The target is a MazG nucleotide pyrophosphohydrolase domain-containing protein from Streptomyces.

Target sequence: MQDEAWNCVERLRTWLDENAVQASDSDVRLLRVLKIGEEFGEVAEALHGVMGANPRKGASHTWDDVNKELCDVIVTGMVALASCTPDARKLLDERLRHLVDRVLPPGDGTGADVV

Starting minibinder sequence: SMSLKDLIDEIQSKMNNTSSIGKKMVLDVLKQMAERALADGDDDETRKRLENLVKEVLSWPSGGIF

Computed backbone of the complex, before any changes:
Amino acid sequence: MQDEAWNCVERLRTWLDENAVQASDSDVRLLRVLKIGEEFGEVAEALHGVMGANPRKGASHTWDDVNKELCDVIVTGMVALASCTPDARKLLDERLRHLVDRVLPPGDGTGADVV
Amino acid sequence: SMSLKDLIDEIQSKMNNTSSIGKKMVLDVLKQMAERALADGDDDETRKRLENLVKEVLSWPSGGIF
């Protein structure tokens, strides 16, 4: 994930803080985490529109719509994580590395070339 | 005025009347929180907190993150 993406997320989080509802800090974080679920619901609605669309009645959604909603899930998740910790980028990087190490076989880490 | 039991019923009514899959999911989470709070004893501060959270979720714009 590029530094530019996290810079933009931090700007969005700051804007949200300036416009935050009257709620405790923990309730603001709760709402931002729950927002991920609301955005995923929009992915599900787009999928219903692609799969359930009647061509004679017109398609309500396309796979481009699904992709846009997926981006909204990703951004909302990044904003939520940044609202919960100052180390959001580091935590995501560590989580990705952990999942790669758990799922993918060690292939190149046994290098006999290192003397 | 409004009890946690009344709030739970209101959340269920809002879930039944929304077409938003995502709002239904989030409202169900808040309903479960209210049900747990009721089991622990109905207190006014907890009820007001949950009412405010429900109000905020209902106010979220459709089709966008902001």
């Amino acid at each position: 994930m590029q530094d530019e993406a996290w810079n933009c997320v931090e700007r969005l989080r700051t804007w949200l803080d300036e416009n935050a509802v009257q709620a405790s800090d923990s309730d603001v974080r709760l709402l931002r985490v729950l927002k991920i679920g609301e955005e995923f619901g929009e992915v599900a609605e787009a999928l219903h529109g692609v799969m359930g669309a009647n061509p004679r009645k017109g398609a309500s959604h396309t796979w481009d719509d699904v992709n846009k909603e997926l981006c909204d899930v990703i951004v909302t998740g990044m904003v939520a994580l940044a609202s919960c910790t100052p180390d959001a980028r580091k935590l995501l990087d560590e989580r990705l590395r952990h999942l790669v190490d758990r799922v993918l076989p060690p292939g190149d880490g046994t290098g006999a070339d290192v003397v | 005025s409004m009890s946690l039991k009344d709030l739970i019923d209101e959340i269920q009514s809002k879930m039944n009347n929304t077409s938003s899959i995502g709002k239904k999911m989030v409202l169900d989470v808040l309903k479960q929180m209210a049900e747990r709070a009721l089991a622990d004893g109905d207190d006014d501060e907890t009820r007001k907190r949950l009412e405010n959270l429900v109000k905020e979720v209902l106010s979220w714009p459709s089709g966008g993150i902001f």

All structures and binding effects described here are predicted from computer models of the interface, not measured.

## Candidate 1: I21H+G22Y+G63R

The binder is changed by I21H+G22Y+G63R. Its Ile21 rests on target Gly41, Ala44 and Glu45, with a backbone hydrogen bond to Glu45, while its Gly22 and Gly63 only graze that helix. What follows for predicted binding is severe impairment, and the starting sequence remains the working design.

No reliable bound arrangement emerges. Large side chains in place of two glycines may crowd the interface, but the three effects cannot be separated.

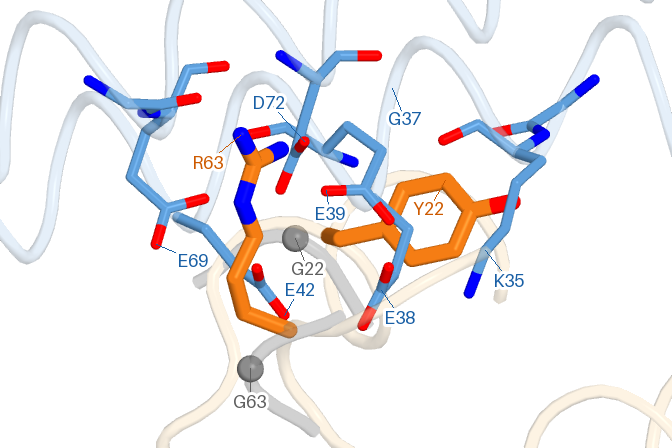
G22Y and G63R laid onto the earlier design's pose near target Gly37, Glu38 and Glu42, with old side chains gray, new ones orange and target residues blue. In every panel, a dashed line is a polar contact in that particular model; the text goes by what most predictions agree on, which may be fewer bonds.

## Candidate 2: I21N+G64R+I65Y

I21N+G64R+I65Y replaces binder Ile21, on target Gly41, Ala44 and Glu45, and two binder loop residues: Gly64, which skims target Lys35 and Glu39, and Ile65, which lies against target Asp72 and Val75. The result is predicted to be a far poorer binder than the working design.

Its placement is uncertain. Lost nonpolar contact and added bulk in the loop are both plausible causes.

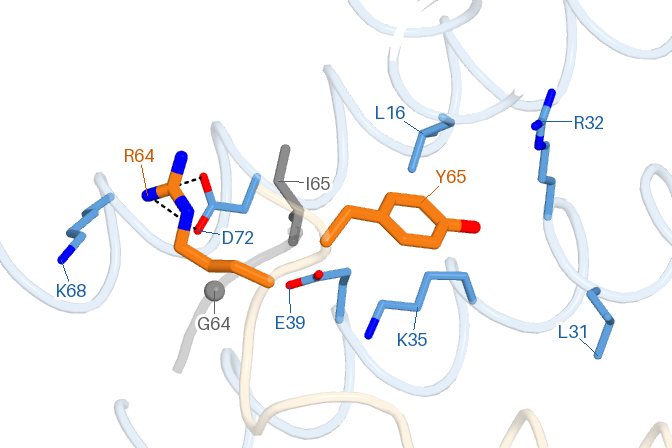
I65Y and G64R, with target Lys35, Glu39, Lys68 and Asp72.

## Candidate 3: V26G+W60E+I65S

In V26G+W60E+I65S, the binder residues concerned are Val26, on target Leu34 and Glu38; Trp60, across target Leu31, Leu34, Lys35 and Glu38; and Ile65, on target Asp72 and Val75. The computed call on binding is strongly unfavorable.

The candidate finds no convincing fit. Removing three hydrophobic side chains probably strips away much of the buried surface, though none can be blamed individually.

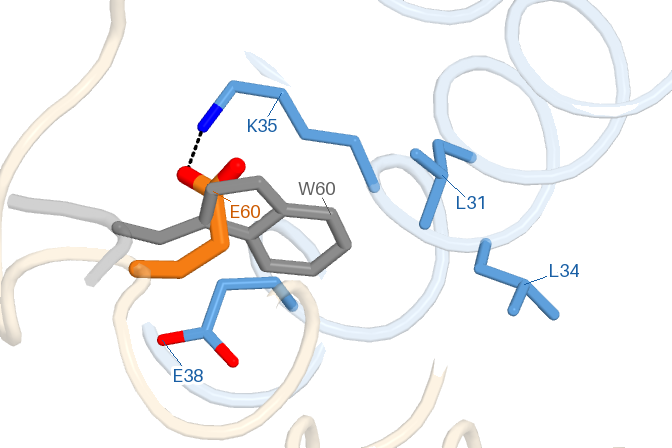
W60E, with target Leu31, Leu34, Lys35 and Glu38.

## Candidate 4: E56I

Glu56, in the binder's third helix, lies against target Val21 and Leu31. For E56I, the predicted effect on binding is favorable, and the mutation enters the working design.

Ile56 touches the same two residues. Both are hydrophobic, so a branched hydrocarbon probably suits them better than a carboxylate, which is costly to withdraw from water.

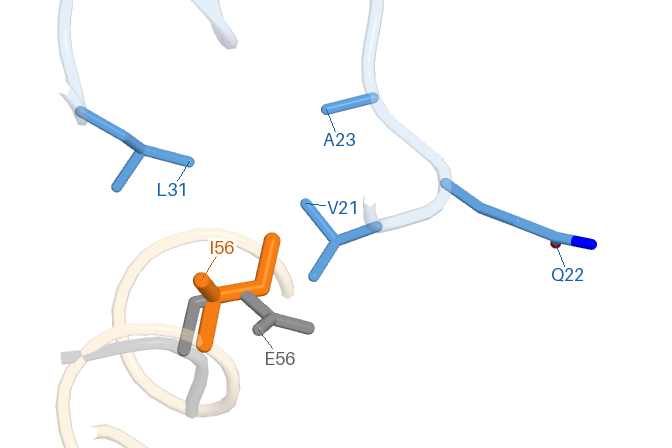
E56I, with target Val21, Gln22, Ala23 and Leu31.

## Candidate 5: N52D

The binder's third helix is changed by N52D, where Asn52 forms a hydrogen bond to the backbone of target Gln22. The expected consequence is impaired binding, so Asn52 stays.

Asp52 makes no lasting contact. The two side chains are similar in shape, but only the amide normally donates hydrogen bonds, which probably explains the difference.

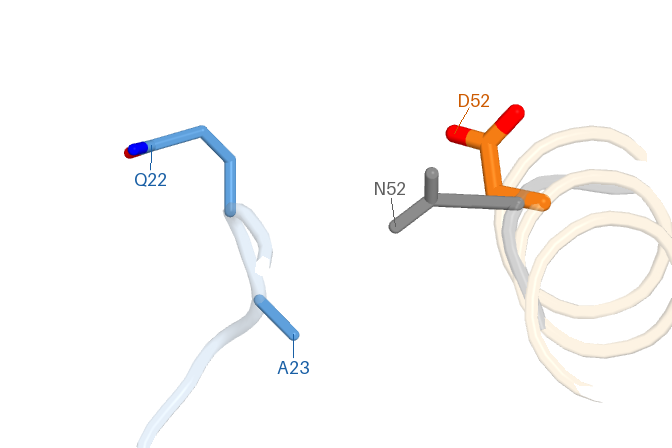
N52D, with target Gln22 and Ala23.

## Candidate 6: I56M

I56M exchanges the binder isoleucine on target Val21 and Leu31 for methionine. This is predicted to give a poorer binder than the working design.

Met56 keeps target Leu31 but meets Ala23 in place of Val21. Hydrophobicity alone seems insufficient: compact isoleucine may fill this site better than a longer, more flexible chain.

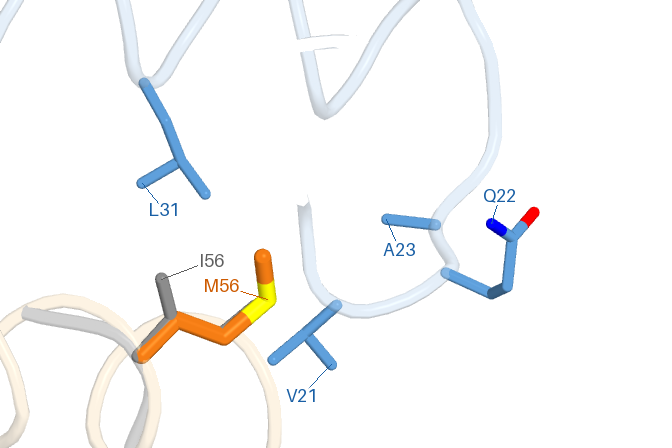
I56M, with target Val21, Ala23 and Leu31.

## Candidate 7: L53I

L53I moves the branch point of binder Leu53, a third-helix residue touching target Asp27 and Leu31. The call on modelled binding is neutral, and Leu53 is retained.

Ile53 has the same partners, and binder Val26 picks up target Gly37 without evident benefit. The site appears to accept either isomer.

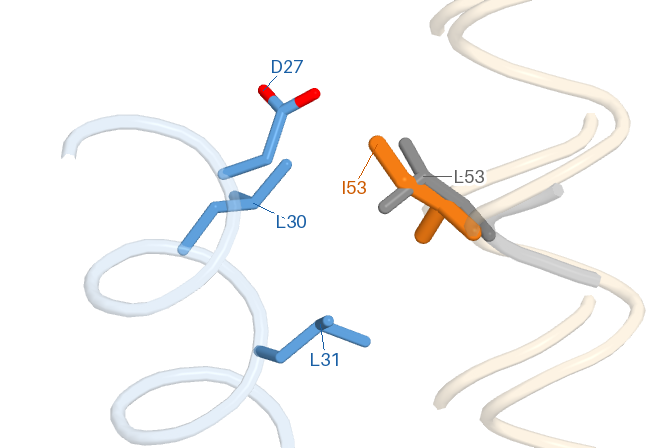
L53I, with target Asp27, Leu30 and Leu31.

## Candidate 8: S3T+I21K+M25I

S3T+I21K+M25I alters binder Ser3, which has no regular target partner, and two second-helix residues: Ile21, on target Gly41 and Glu45, and Met25, on target Phe40. The predicted effect on binding is highly unfavorable.

Binder Lys21 still meets target Glu45 but loses Gly41 and the backbone hydrogen bond. Ile25 only brushes the target, and Thr3 stays unengaged. The second helix probably sits less securely, even with a positive charge now beside the glutamate.

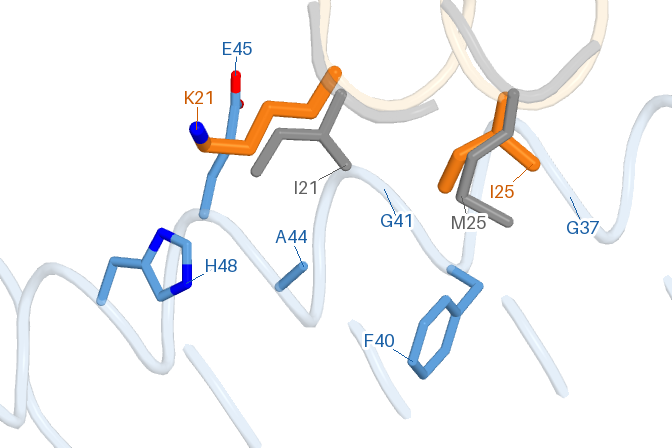
I21K and M25I, with target Gly37, Phe40, Gly41 and Glu45.

## Candidate 9: I65P

The binder's terminal loop is changed by I65P, at a residue touching target Glu39, Asp72 and Val75. No net effect on binding is predicted, and the working design is unchanged.

Pro65 keeps target Glu39 and Asp72 but gives up Val75. A stiffer loop may offset the lost contact.

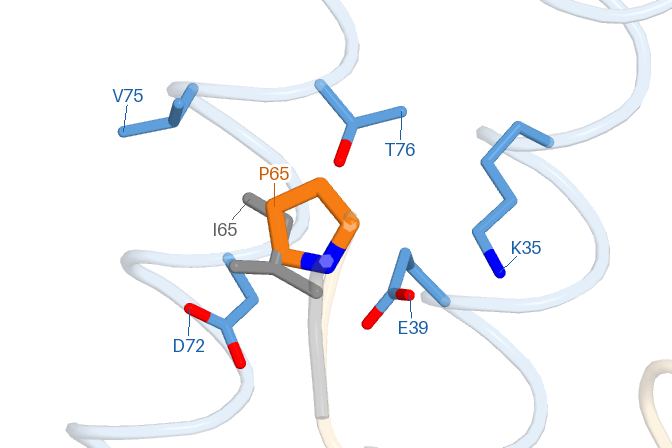
I65P, with target Glu39, Asp72 and Val75.

## Candidate 10: R49L+V57M+G63Q

Binder Arg49 forms a salt bridge with target Asp27, while binder Val57 lightly touches target Leu31, and binder Gly63 skims target Glu42 and Lys68. With R49L+V57M+G63Q, binding is expected to be far poorer than in the working design.

No dependable pose results. Leucine cannot form the salt bridge, a plausible cause, although the other two mutations add bulk and may contribute.

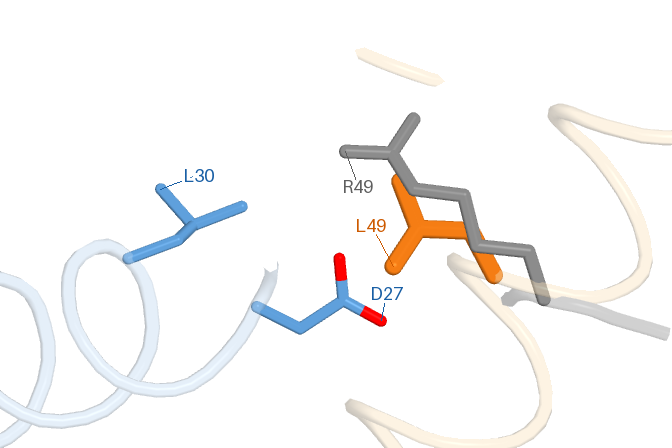
R49L, with target Asp27 and Leu30.

## Candidate 11: K23R

K23R replaces a lysine in the binder's second helix that hardly reaches target Glu38. The computed call on binding is favorable, and the mutation is carried forward.

Arg23 makes a salt bridge and a backbone hydrogen bond with Glu38, and binder Leu53 gains contact with target Leu30. Since the charge is unchanged, arginine's reach and broad guanidinium group probably account for the gain.

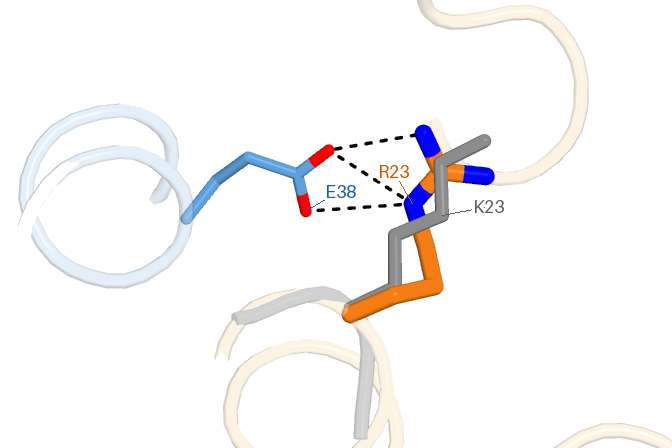
K23R, with target Glu38.

## Candidate 12: G22Y

Binder Gly22 makes glancing contact with target Gly37, Glu38, Gly41 and Glu45. For G22Y alone, the predicted effect on binding is severely unfavorable.

The binder cannot be placed reliably. Glycines on facing helices allow a close approach, which probably leaves no room for an aromatic ring. This mutation could be enough to explain candidate 1.

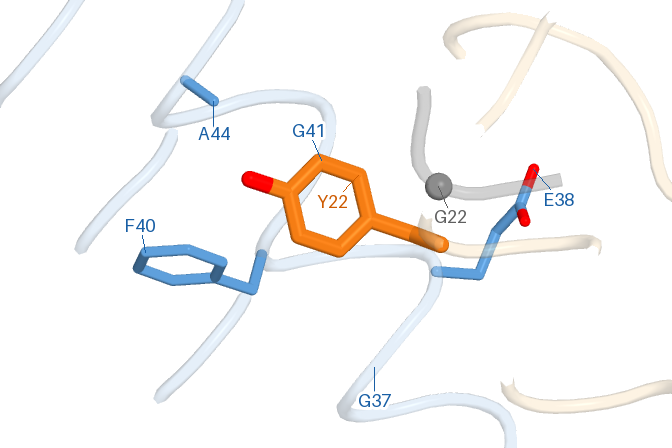
G22Y, with target Gly37, Glu38 and Gly41.

## Candidate 13: R23P+L53F+I65V

The binder is changed by R23P+L53F+I65V. Its Arg23 pairs with target Glu38, its Leu53 meets target Asp27, Leu30 and Leu31, and its Ile65 meets target Glu39, Asp72 and Val75. What follows for computed binding is a large impairment.

Pro23 touches Glu38 without the salt bridge or hydrogen bond, Phe53 loses Leu30, and Val65 keeps only Asp72. All three sites give something up, so the cost may be shared.

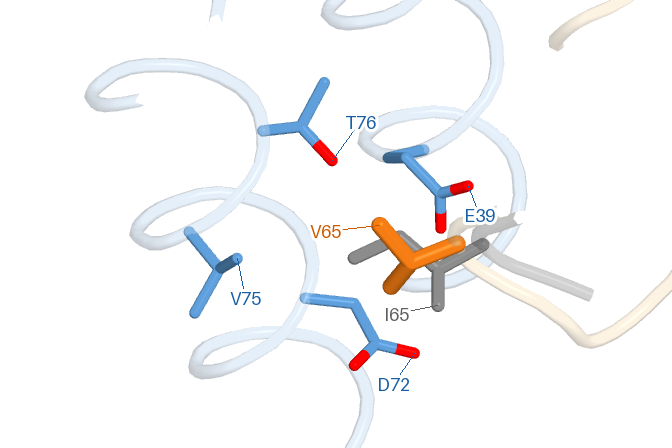
I65V, with target Glu39, Asp72 and Val75.

## Candidate 14: V54A

V54A trims a residue in the binder's third helix that has no persistent target contact. Binding is predicted to be on par with the working design, which keeps Val54.

Ala54 is equally uninvolved, suggesting that this side chain matters little to recognition.

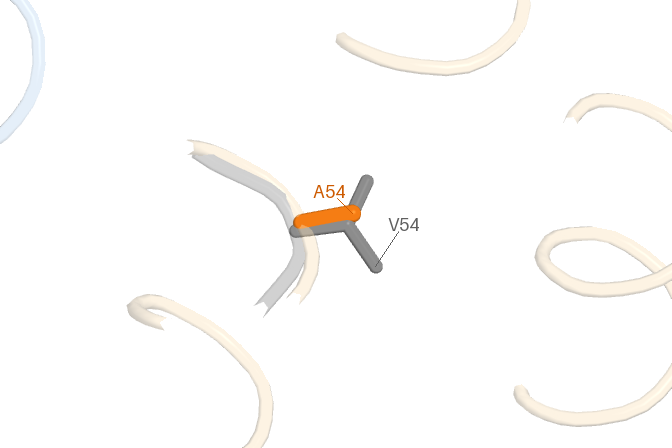
V54A, with no target residue close enough to be drawn.

## Candidate 15: I21Q

I21Q puts a polar amide where binder Ile21 rests on target Gly41 and Glu45 and makes its backbone hydrogen bond. The call on predicted binding is unfavorable.

Gln21 merely grazes Glu45. Elsewhere, binder Leu53 loses target Leu30, and binder Ile65 loses target Glu39. Isoleucine's nonpolar bulk probably covers the shallow surface at Gly41 and helps seat the whole binder.

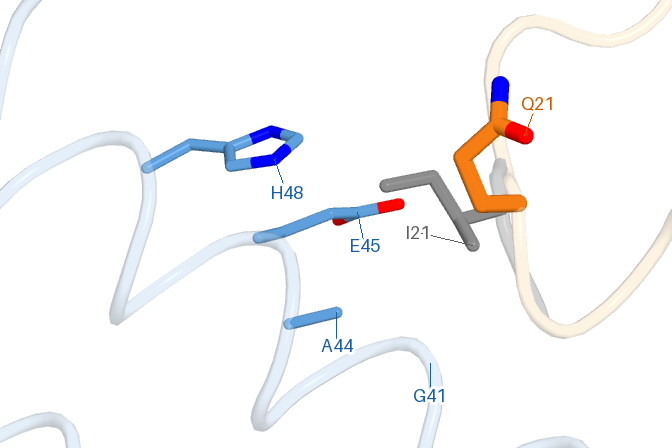
I21Q, with target Gly41, Ala44 and Glu45.

## Candidate 16: R23E

R23E reverses the charge of the binder residue paired with target Glu38. Its modelled effect on binding is unfavorable, and Arg23 stays.

Glu23 holds no stable contact with the target. The lost salt bridge, perhaps with repulsion between the two carboxylates, is the likely reason.

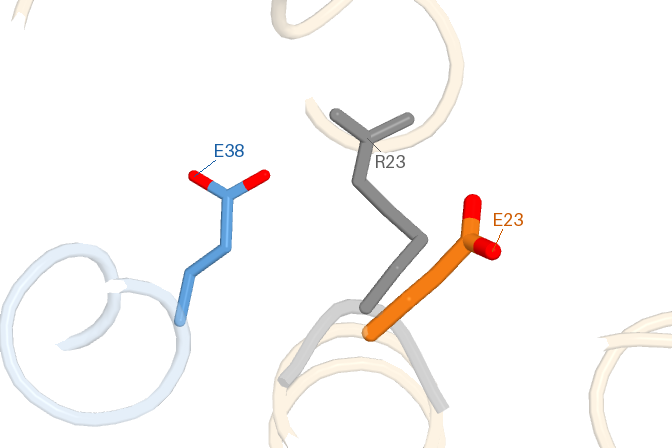
R23E, with target Glu38.

## Candidate 17: L7A+L53I+I65P

The binder is changed by L7A+L53I+I65P. Its first-helix Leu7 has no regular target partner, its Leu53 touches target Asp27, Leu30 and Leu31, and its Ile65 touches target Glu39, Asp72 and Val75. What follows for predicted binding is enhancement, and all three mutations are kept.

Ala7 remains unengaged, and Ile53 loses target Leu30. Pro65 loses target Val75 but adds a backbone hydrogen bond with target Lys35, while binder Phe66 gains target Val79. A better-seated loop may be responsible. However, L53I and I65P are each neutral alone in an earlier working design, and L7A is never isolated, so no single mutation earns the credit.

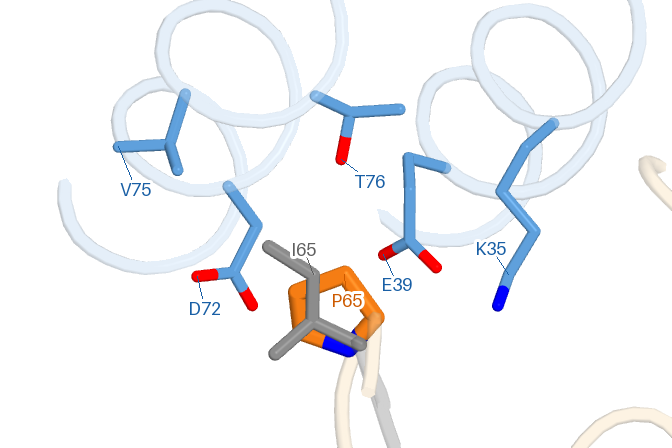
I65P, with target Lys35, Glu39, Asp72 and Val75.

## What the target wants

The best design carries L7A+K23R+L53I+E56I+I65P. It is predicted to bind far better than the start, through a confidently modelled interface.

Final sequence: SMSLKDAIDEIQSKMNNTSSIGRKMVLDVLKQMAERALADGDDDETRKRLENIVKIVLSWPSGGPF

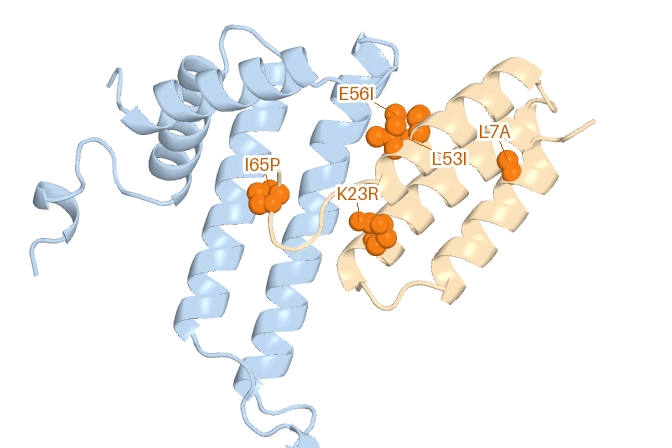
The whole final complex, with the target pale blue, the binder pale orange and side chains that differ from the start as orange spheres.

The predictions favor hydrophobic cover for target Leu30, Leu31 and Leu34, supplied by binder Val26, Val29, Leu30, Met33, Ile53, Ile56 and Trp60. Binder position 56 prefers isoleucine to glutamate or methionine, while 53 accepts leucine or isoleucine. In the binder's loop, position 65 takes isoleucine or proline, and Phe66 reaches target Leu16 and Val79. Several of these residues, including Trp60 and Phe66, are never varied alone, so their importance is inferred mainly from contacts.

Near target Gly41, the preference is for a nonpolar isoleucine at binder position 21 and a glycine at 22. Three polar binder side chains complete the interface: Arg23 pairs with target Glu38, Arg49 pairs with target Asp27, and Asn52 hydrogen-bonds to the backbone of target Gln22.

The predictions argue against a bulky ring at binder position 22, polar replacements at 21, acidic residues at 23, 52 or 56, and removing several hydrophobic contacts at once.